# Side-chain changes in a minibinder against 6,7-dimethyl-8-ribityllumazine synthase

One helical arginine stands out at this site on 6,7-dimethyl-8-ribityllumazine synthase: it meets the starting 68-residue minibinder through a salt bridge, a backbone hydrogen bond and nonpolar packing. All structures and outcomes here are computed, not measured, and real binding may differ.

Target sequence: MAKSIAIVAGSFHKDLVDKMVDEARKAASENNLIVEEVSWVPGSMEVPLQLKRLLIRESIEGAVVLGIIEKGDTDHGLVMGQAVTKGIIDLQLTSMKPIGYGIIGPGATDNQIESRLLPYARKAVLAVSEMLSN

Starting binder sequence: SEIDEMLASYSEDRREEFLFNVFADIVVDIDAGLEPLELDMDIYARAIKVLGPEEVKRDLEKAKKAVQ

That arginine is the target's Arg116. Binder helix 2 runs from the target's Lys86 and Ile89 to Arg116, Tyr120 and Lys123, and the following loop lies against Arg116 and its neighbours. Each step modifies the reference, the best design so far, which is initially the starting binder.

Step 1. Consider L34E with P36H, both in the loop after helix 2. Together they are predicted to hurt binding severely. In the reference, Leu34 rests on the target's Ser115 and Arg116, while Pro36 only grazes Arg116. The variant has no reliable modelled placement, and neither change can be blamed individually.

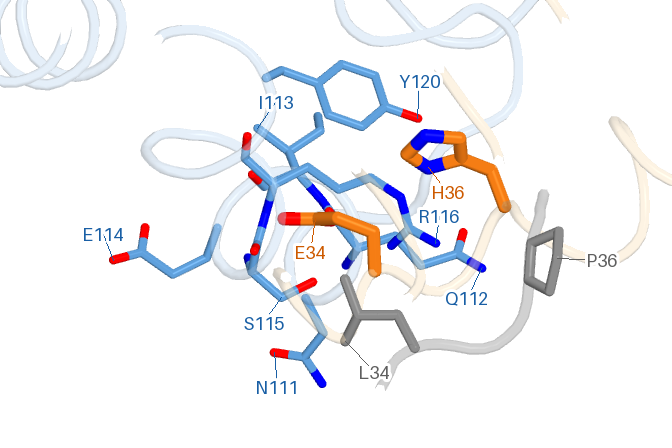
L34E and P36H overlaid on the reference pose, with old side chains gray, new ones orange and target residues, including Ser115 and Arg116, blue. The close-ups each come from a single predicted structure, whose polar contacts are dashed; some don't hold up in repeat predictions, and the text doesn't count them.

Step 2. For F18Y, in helix 2, the predicted outcome is essentially unchanged affinity. Phe18 has no consistent target contact, whereas Tyr18 lies against the target's Thr85 and Ile89, and binder Arg14 gains contact with target Asp90. The added contacts bring no evident advantage, and Phe18 stays.

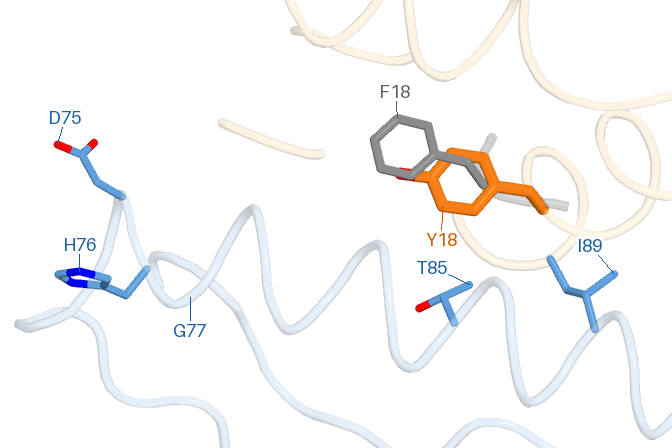
F18Y with target residues His76, Thr85 and Ile89.

Step 3. The binder bearing Y10I and P36A is expected to hold the target far less well than the reference. Both original loop residues make only glancing contacts, Tyr10 with target Gln82 and Pro36 with target Arg116. The variant cannot be placed with confidence, a result that such slight contacts do not explain.

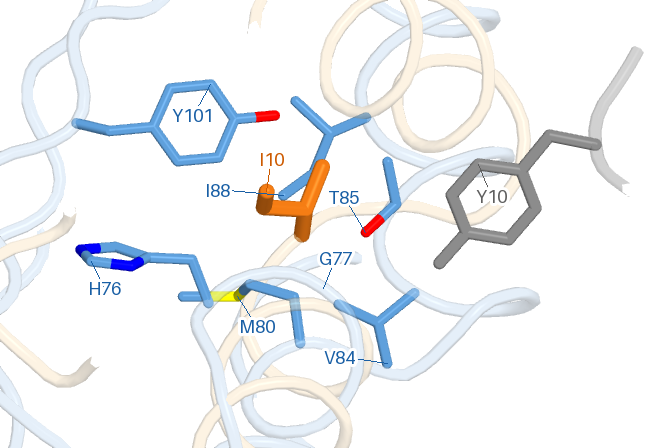
Y10I overlaid on the reference pose, with target Met80, Val84 and Thr85.

Step 4. For E17A, in helix 2, computed binding is steady. Alanine touches the target's Ile89 as glutamate does, suggesting that the carboxylate contributes little net benefit beside this nonpolar residue. The change is not kept.

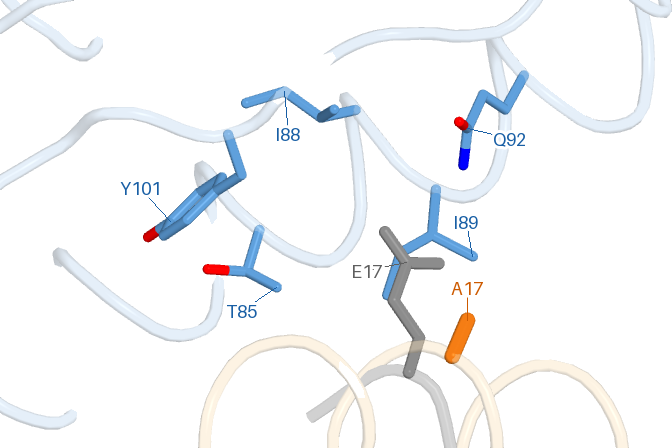
E17A with target residues Ile89, Gln92 and Tyr101.

Step 5. The predicted effect of E17D with L37N on affinity is strongly detrimental. In the reference, Glu17 contacts target Ile89, and loop residue Leu37 nestles against target Ala108, Gln112 and Arg116. No dependable pose emerges for the variant. Shortening the acid or making the loop residue polar could each be responsible.

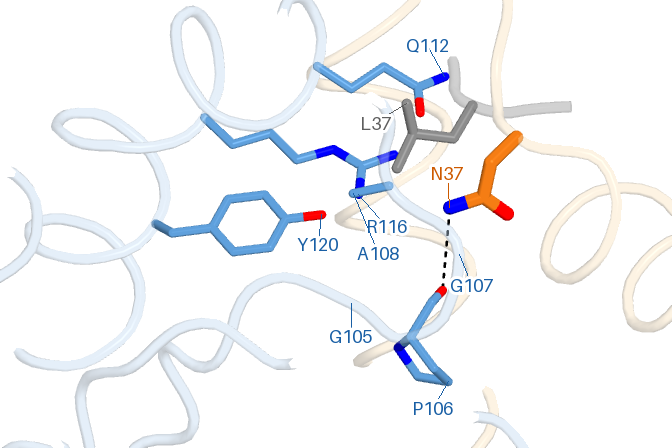
L37N with target residues Ala108, Gln112 and Arg116.

Step 6. L34H likely makes a far poorer binder than the reference, by prediction. Leucine's packing against the target's Ser115 and Arg116 gives way to an uncertain pose. A flat, polar imidazole may be a poor substitute along the arginine's aliphatic stem, which would also fit the result with glutamate in step 1.

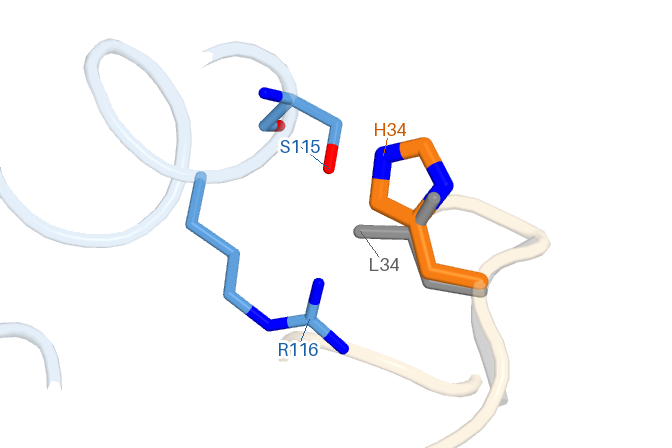
L34H overlaid on the reference pose, with target Ser115 and Arg116.

Step 7. Consider P36G alone. It is predicted to hurt binding greatly. Pro36 merely brushes target Arg116, yet the glycine variant finds no convincing placement. Proline restricts the backbone while glycine frees it, so Pro36 may shape the loop that presents binder Leu34 and Leu37. The histidine and alanine tried earlier also lack this restraint.

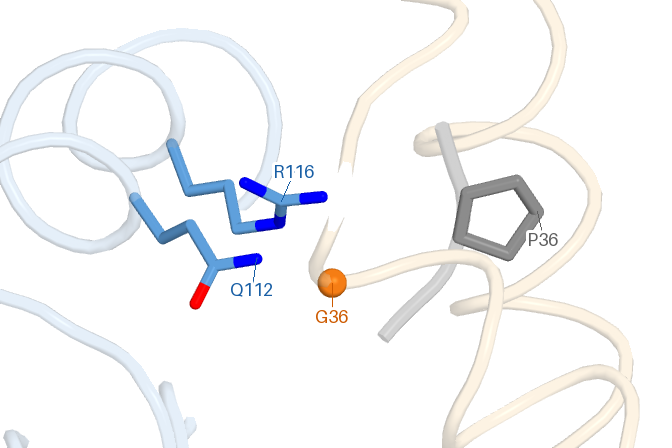
P36G overlaid on the reference pose, with target Gln112 and Arg116.

Step 8. For D29L with L39H, the predicted outcome is a large loss of affinity. Asp29, in helix 2, forms a salt bridge with target Arg116 and both hydrogen-bonds to and leans on target Tyr120. Leu39, in helix 3, contacts target Pro106. Leucine cannot supply aspartate's polar bonds, but the variant's pose is unresolved and the two effects cannot be separated.

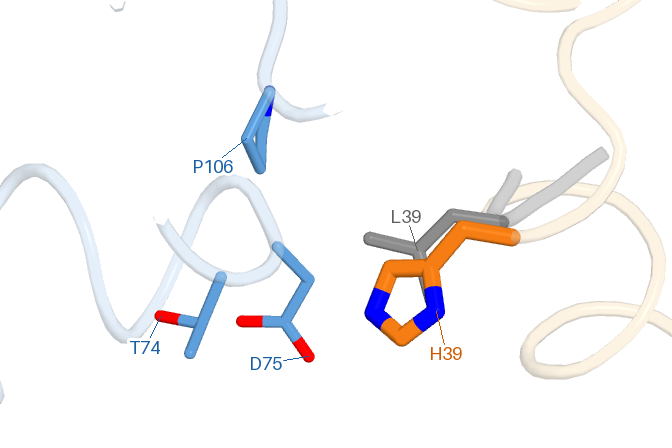
L39H overlaid on the reference pose, with target Thr74, Asp75 and Pro106.

Step 9. The binder bearing L37K is expected to bind much more weakly than the reference. Leucine's contacts with target Ala108, Gln112 and Arg116 have no trustworthy counterpart in the variant. Lysine would bring a positive charge near Arg116 while removing a branched nonpolar surface, both plausible costs.

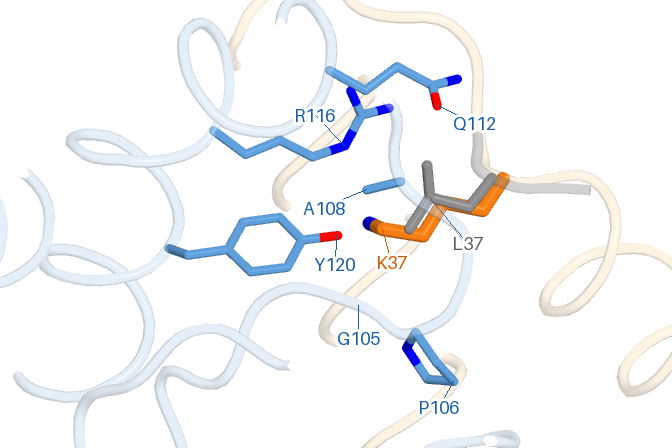
L37K overlaid on the reference pose, with target Ala108, Gln112 and Arg116.

Step 10. For D29Q, computed binding is far lower. Glutamine can form hydrogen bonds, but it is longer than aspartate and uncharged, and the variant has no well-defined pose. As with leucine in step 8, the likely problem is losing a carboxylate that engages the target's Arg116 and Tyr120 together.

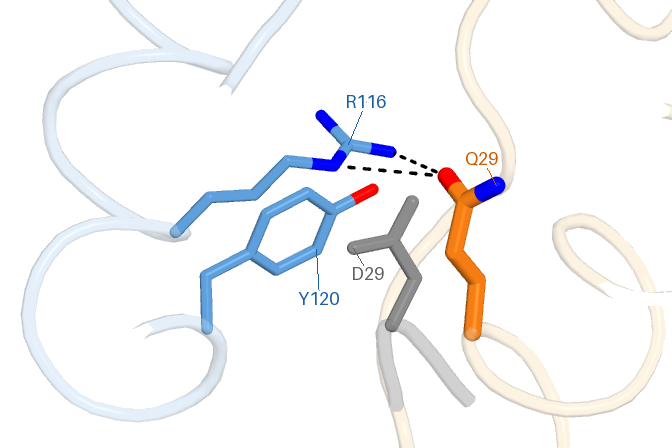
D29Q with target residues Arg116 and Tyr120.

Step 11. No effect on affinity is expected from A24E, in helix 2. Either side chain only skims target Lys123, so the new acid forms no salt bridge. The binder shifts: its Ala32 gains packing with target Pro119, while its Asn21, Asp29 and Val67 lose packing with Tyr101, Tyr120 and Lys123, respectively. Ala24 stays.

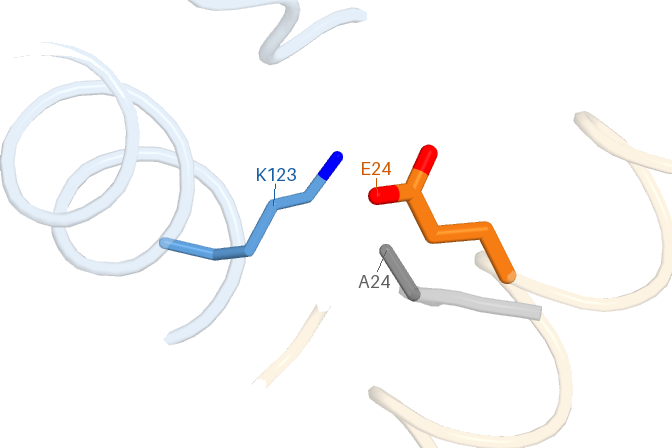
A24E with target residue Lys123.

Step 12. V22I gives a binder predicted to be on par with the reference. Neither valine nor isoleucine at this helix 2 position makes lasting contact with the target, so the extra carbon appears to add nothing to the interface. The reference stands.

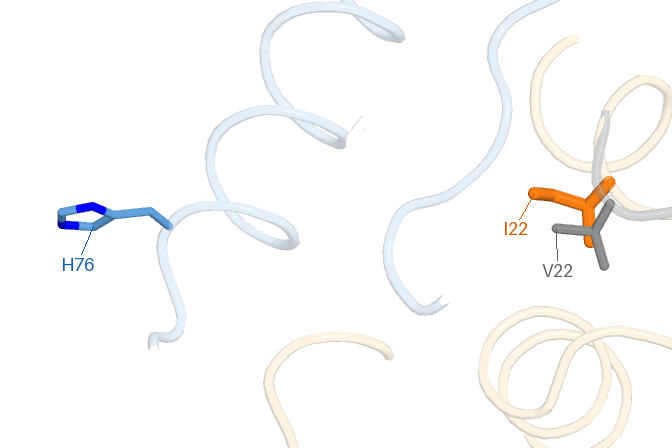
V22I with target residue His76.

Step 13. Consider Y10A with A66S. The pair leaves predicted binding about the same and is not kept. Tyr10 loses its faint contact with target Gln82, as does Ala66, in helix 4, with target Leu126 and Ala127. The pose shifts, with the same gains and losses as in step 11, and binder Ile3 and Leu39 additionally reach target Leu78 and Thr74. The Tyr10 ring seems dispensable here, which points toward P36A as the liability in step 3.

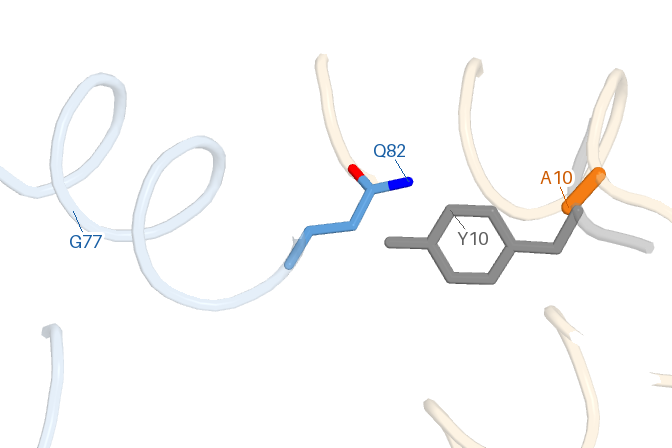
Y10A with target residues Gly77 and Gln82.

Step 14. For V28W, the predicted outcome is a loss of affinity. Val28, in helix 2, sits against the target's Pro119, Tyr120 and Lys123, whereas the tryptophan variant cannot be positioned reliably. The indole is probably too bulky for the space between the two helices.

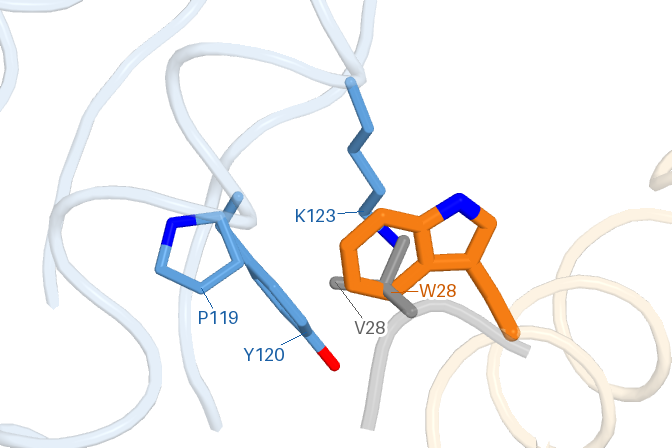
V28W with target residues Pro119, Tyr120 and Lys123.

Step 15. The binder bearing L37R is expected to hold the target far worse than the reference. Leucine's packing with target Ala108, Gln112 and Arg116 is replaced by no credible arrangement. Together with lysine and the asparagine of step 5, this suggests that charged or polar groups suit this patch poorly.

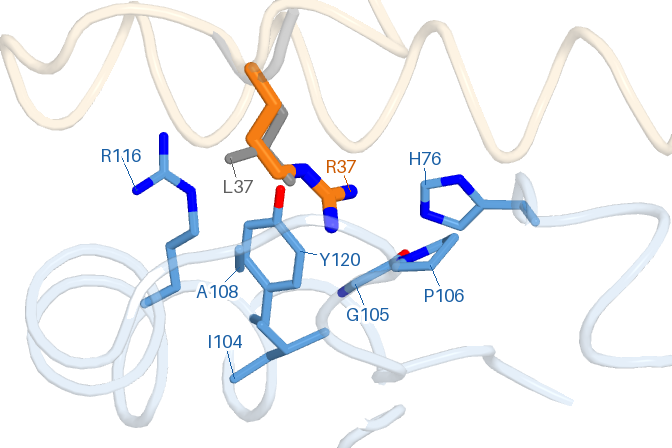
L37R overlaid on the reference pose, with target Pro106, Ala108 and Arg116.

Step 16. For L37F, computed binding is higher, and the variant becomes the reference. Phe37 keeps leucine's target partners, Ala108, Gln112 and Arg116. Elsewhere, binder Phe20 gains contact with target Ala127, and binder Leu39 leaves target Pro106. Unlike the earlier replacements, phenylalanine remains nonpolar, and its broad ring may cover the patch more fully.

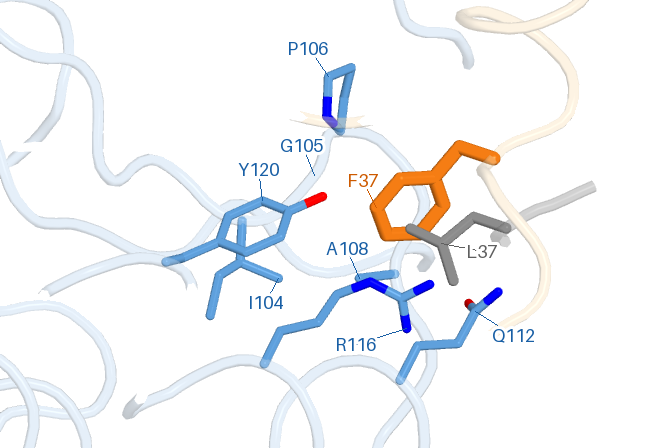
L37F with target residues Ala108, Gln112, Arg116 and Tyr120.

Step 17. The predicted effect of E17Q on affinity is beneficial, and it joins L37F in the reference. In the Phe37 design, Glu17 touches target Ile89 and hydrogen-bonds to target Gln92. Gln17 does both, while binder Arg14 gains packing with target Lys86. Glutamine may help by shedding a charge beside nonpolar Ile89 while keeping a reach that alanine and aspartate lack.

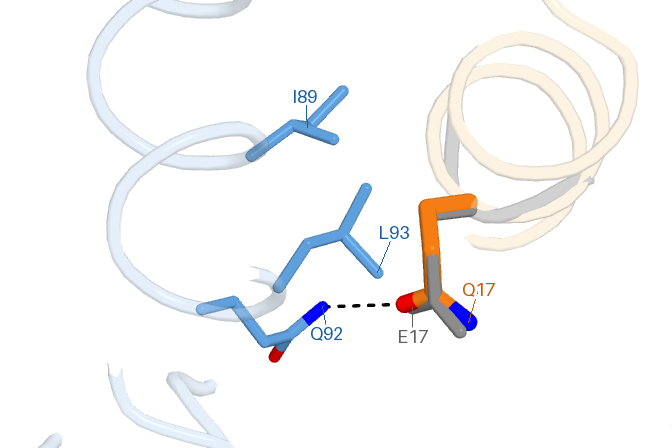
E17Q with target residues Ile89, Gln92 and Leu93.

Step 18. R14W with V28T, both in helix 2, is predicted to make a better binder than the reference, and both are carried forward. Arg14 contacts the target's Lys86 and Ile89 and forms a salt bridge with Asp90, but puts its positive charge near that of Lys86. Trp14 retains the packing, extends it to target Leu93 and hydrogen-bonds to Asp90. Thr28 keeps valine's contacts with target Pro119, Tyr120 and Lys123, and binder Tyr10 now meets Lys86. Less repulsion and wider packing could explain the gain, but neither change is tested alone.

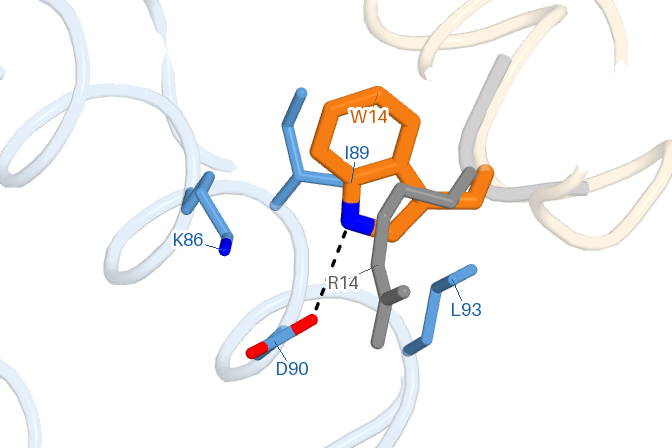
R14W with target residues Lys86, Ile89, Asp90 and Leu93.

Step 19. Consider E2R, in helix 1. It does not appreciably alter predicted binding and is not kept. Both side chains only brush target Gln82, so the position is probably too peripheral for charge reversal to matter.

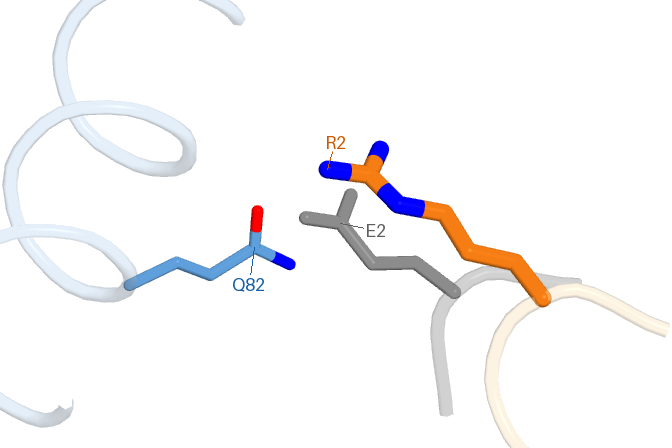
E2R with target residue Gln82.

The best design is that of step 18, carrying R14W, E17Q, V28T and L37F. It is predicted to bind far better than the starting binder, with a confidently modelled interface.

Final binder sequence: SEIDEMLASYSEDWREQFLFNVFADIVTDIDAGLEPFELDMDIYARAIKVLGPEEVKRDLEKAKKAVQ

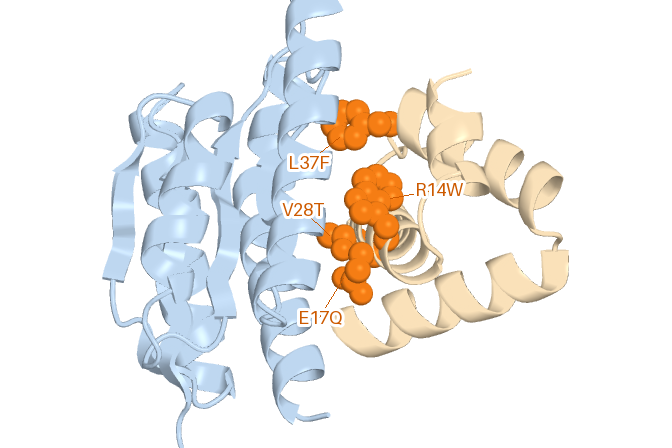
The final complex, with the target pale blue, the binder pale orange and side chains that differ from the start as orange spheres.

The predictions favor a binder that surrounds the target's Arg116 with a short acid and nonpolar side chains. Binder Asp29 pairs with that arginine and hydrogen-bonds to target Tyr120, while leucine at 34 and phenylalanine at 37 pack against the arginine from a loop that Pro36 probably holds in shape. Binder position 28 suits a small branched residue, valine or threonine, facing target Pro119, Tyr120 and Lys123. Binder Asp25 pairs with Lys123 and Asn21 contacts target Tyr101, although neither is varied.

Around the target's Ile89, the predictions favor neutral side chains that combine packing with a hydrogen bond: glutamine at binder position 17 and, tested only alongside Thr28, tryptophan at 14. They disfavor removing the acid at 29, histidine at 34, replacing the proline at 36, positive charge at 37 and a bulky ring at 28. The changes tried at binder positions 2, 18, 22 and 24 make little predicted difference.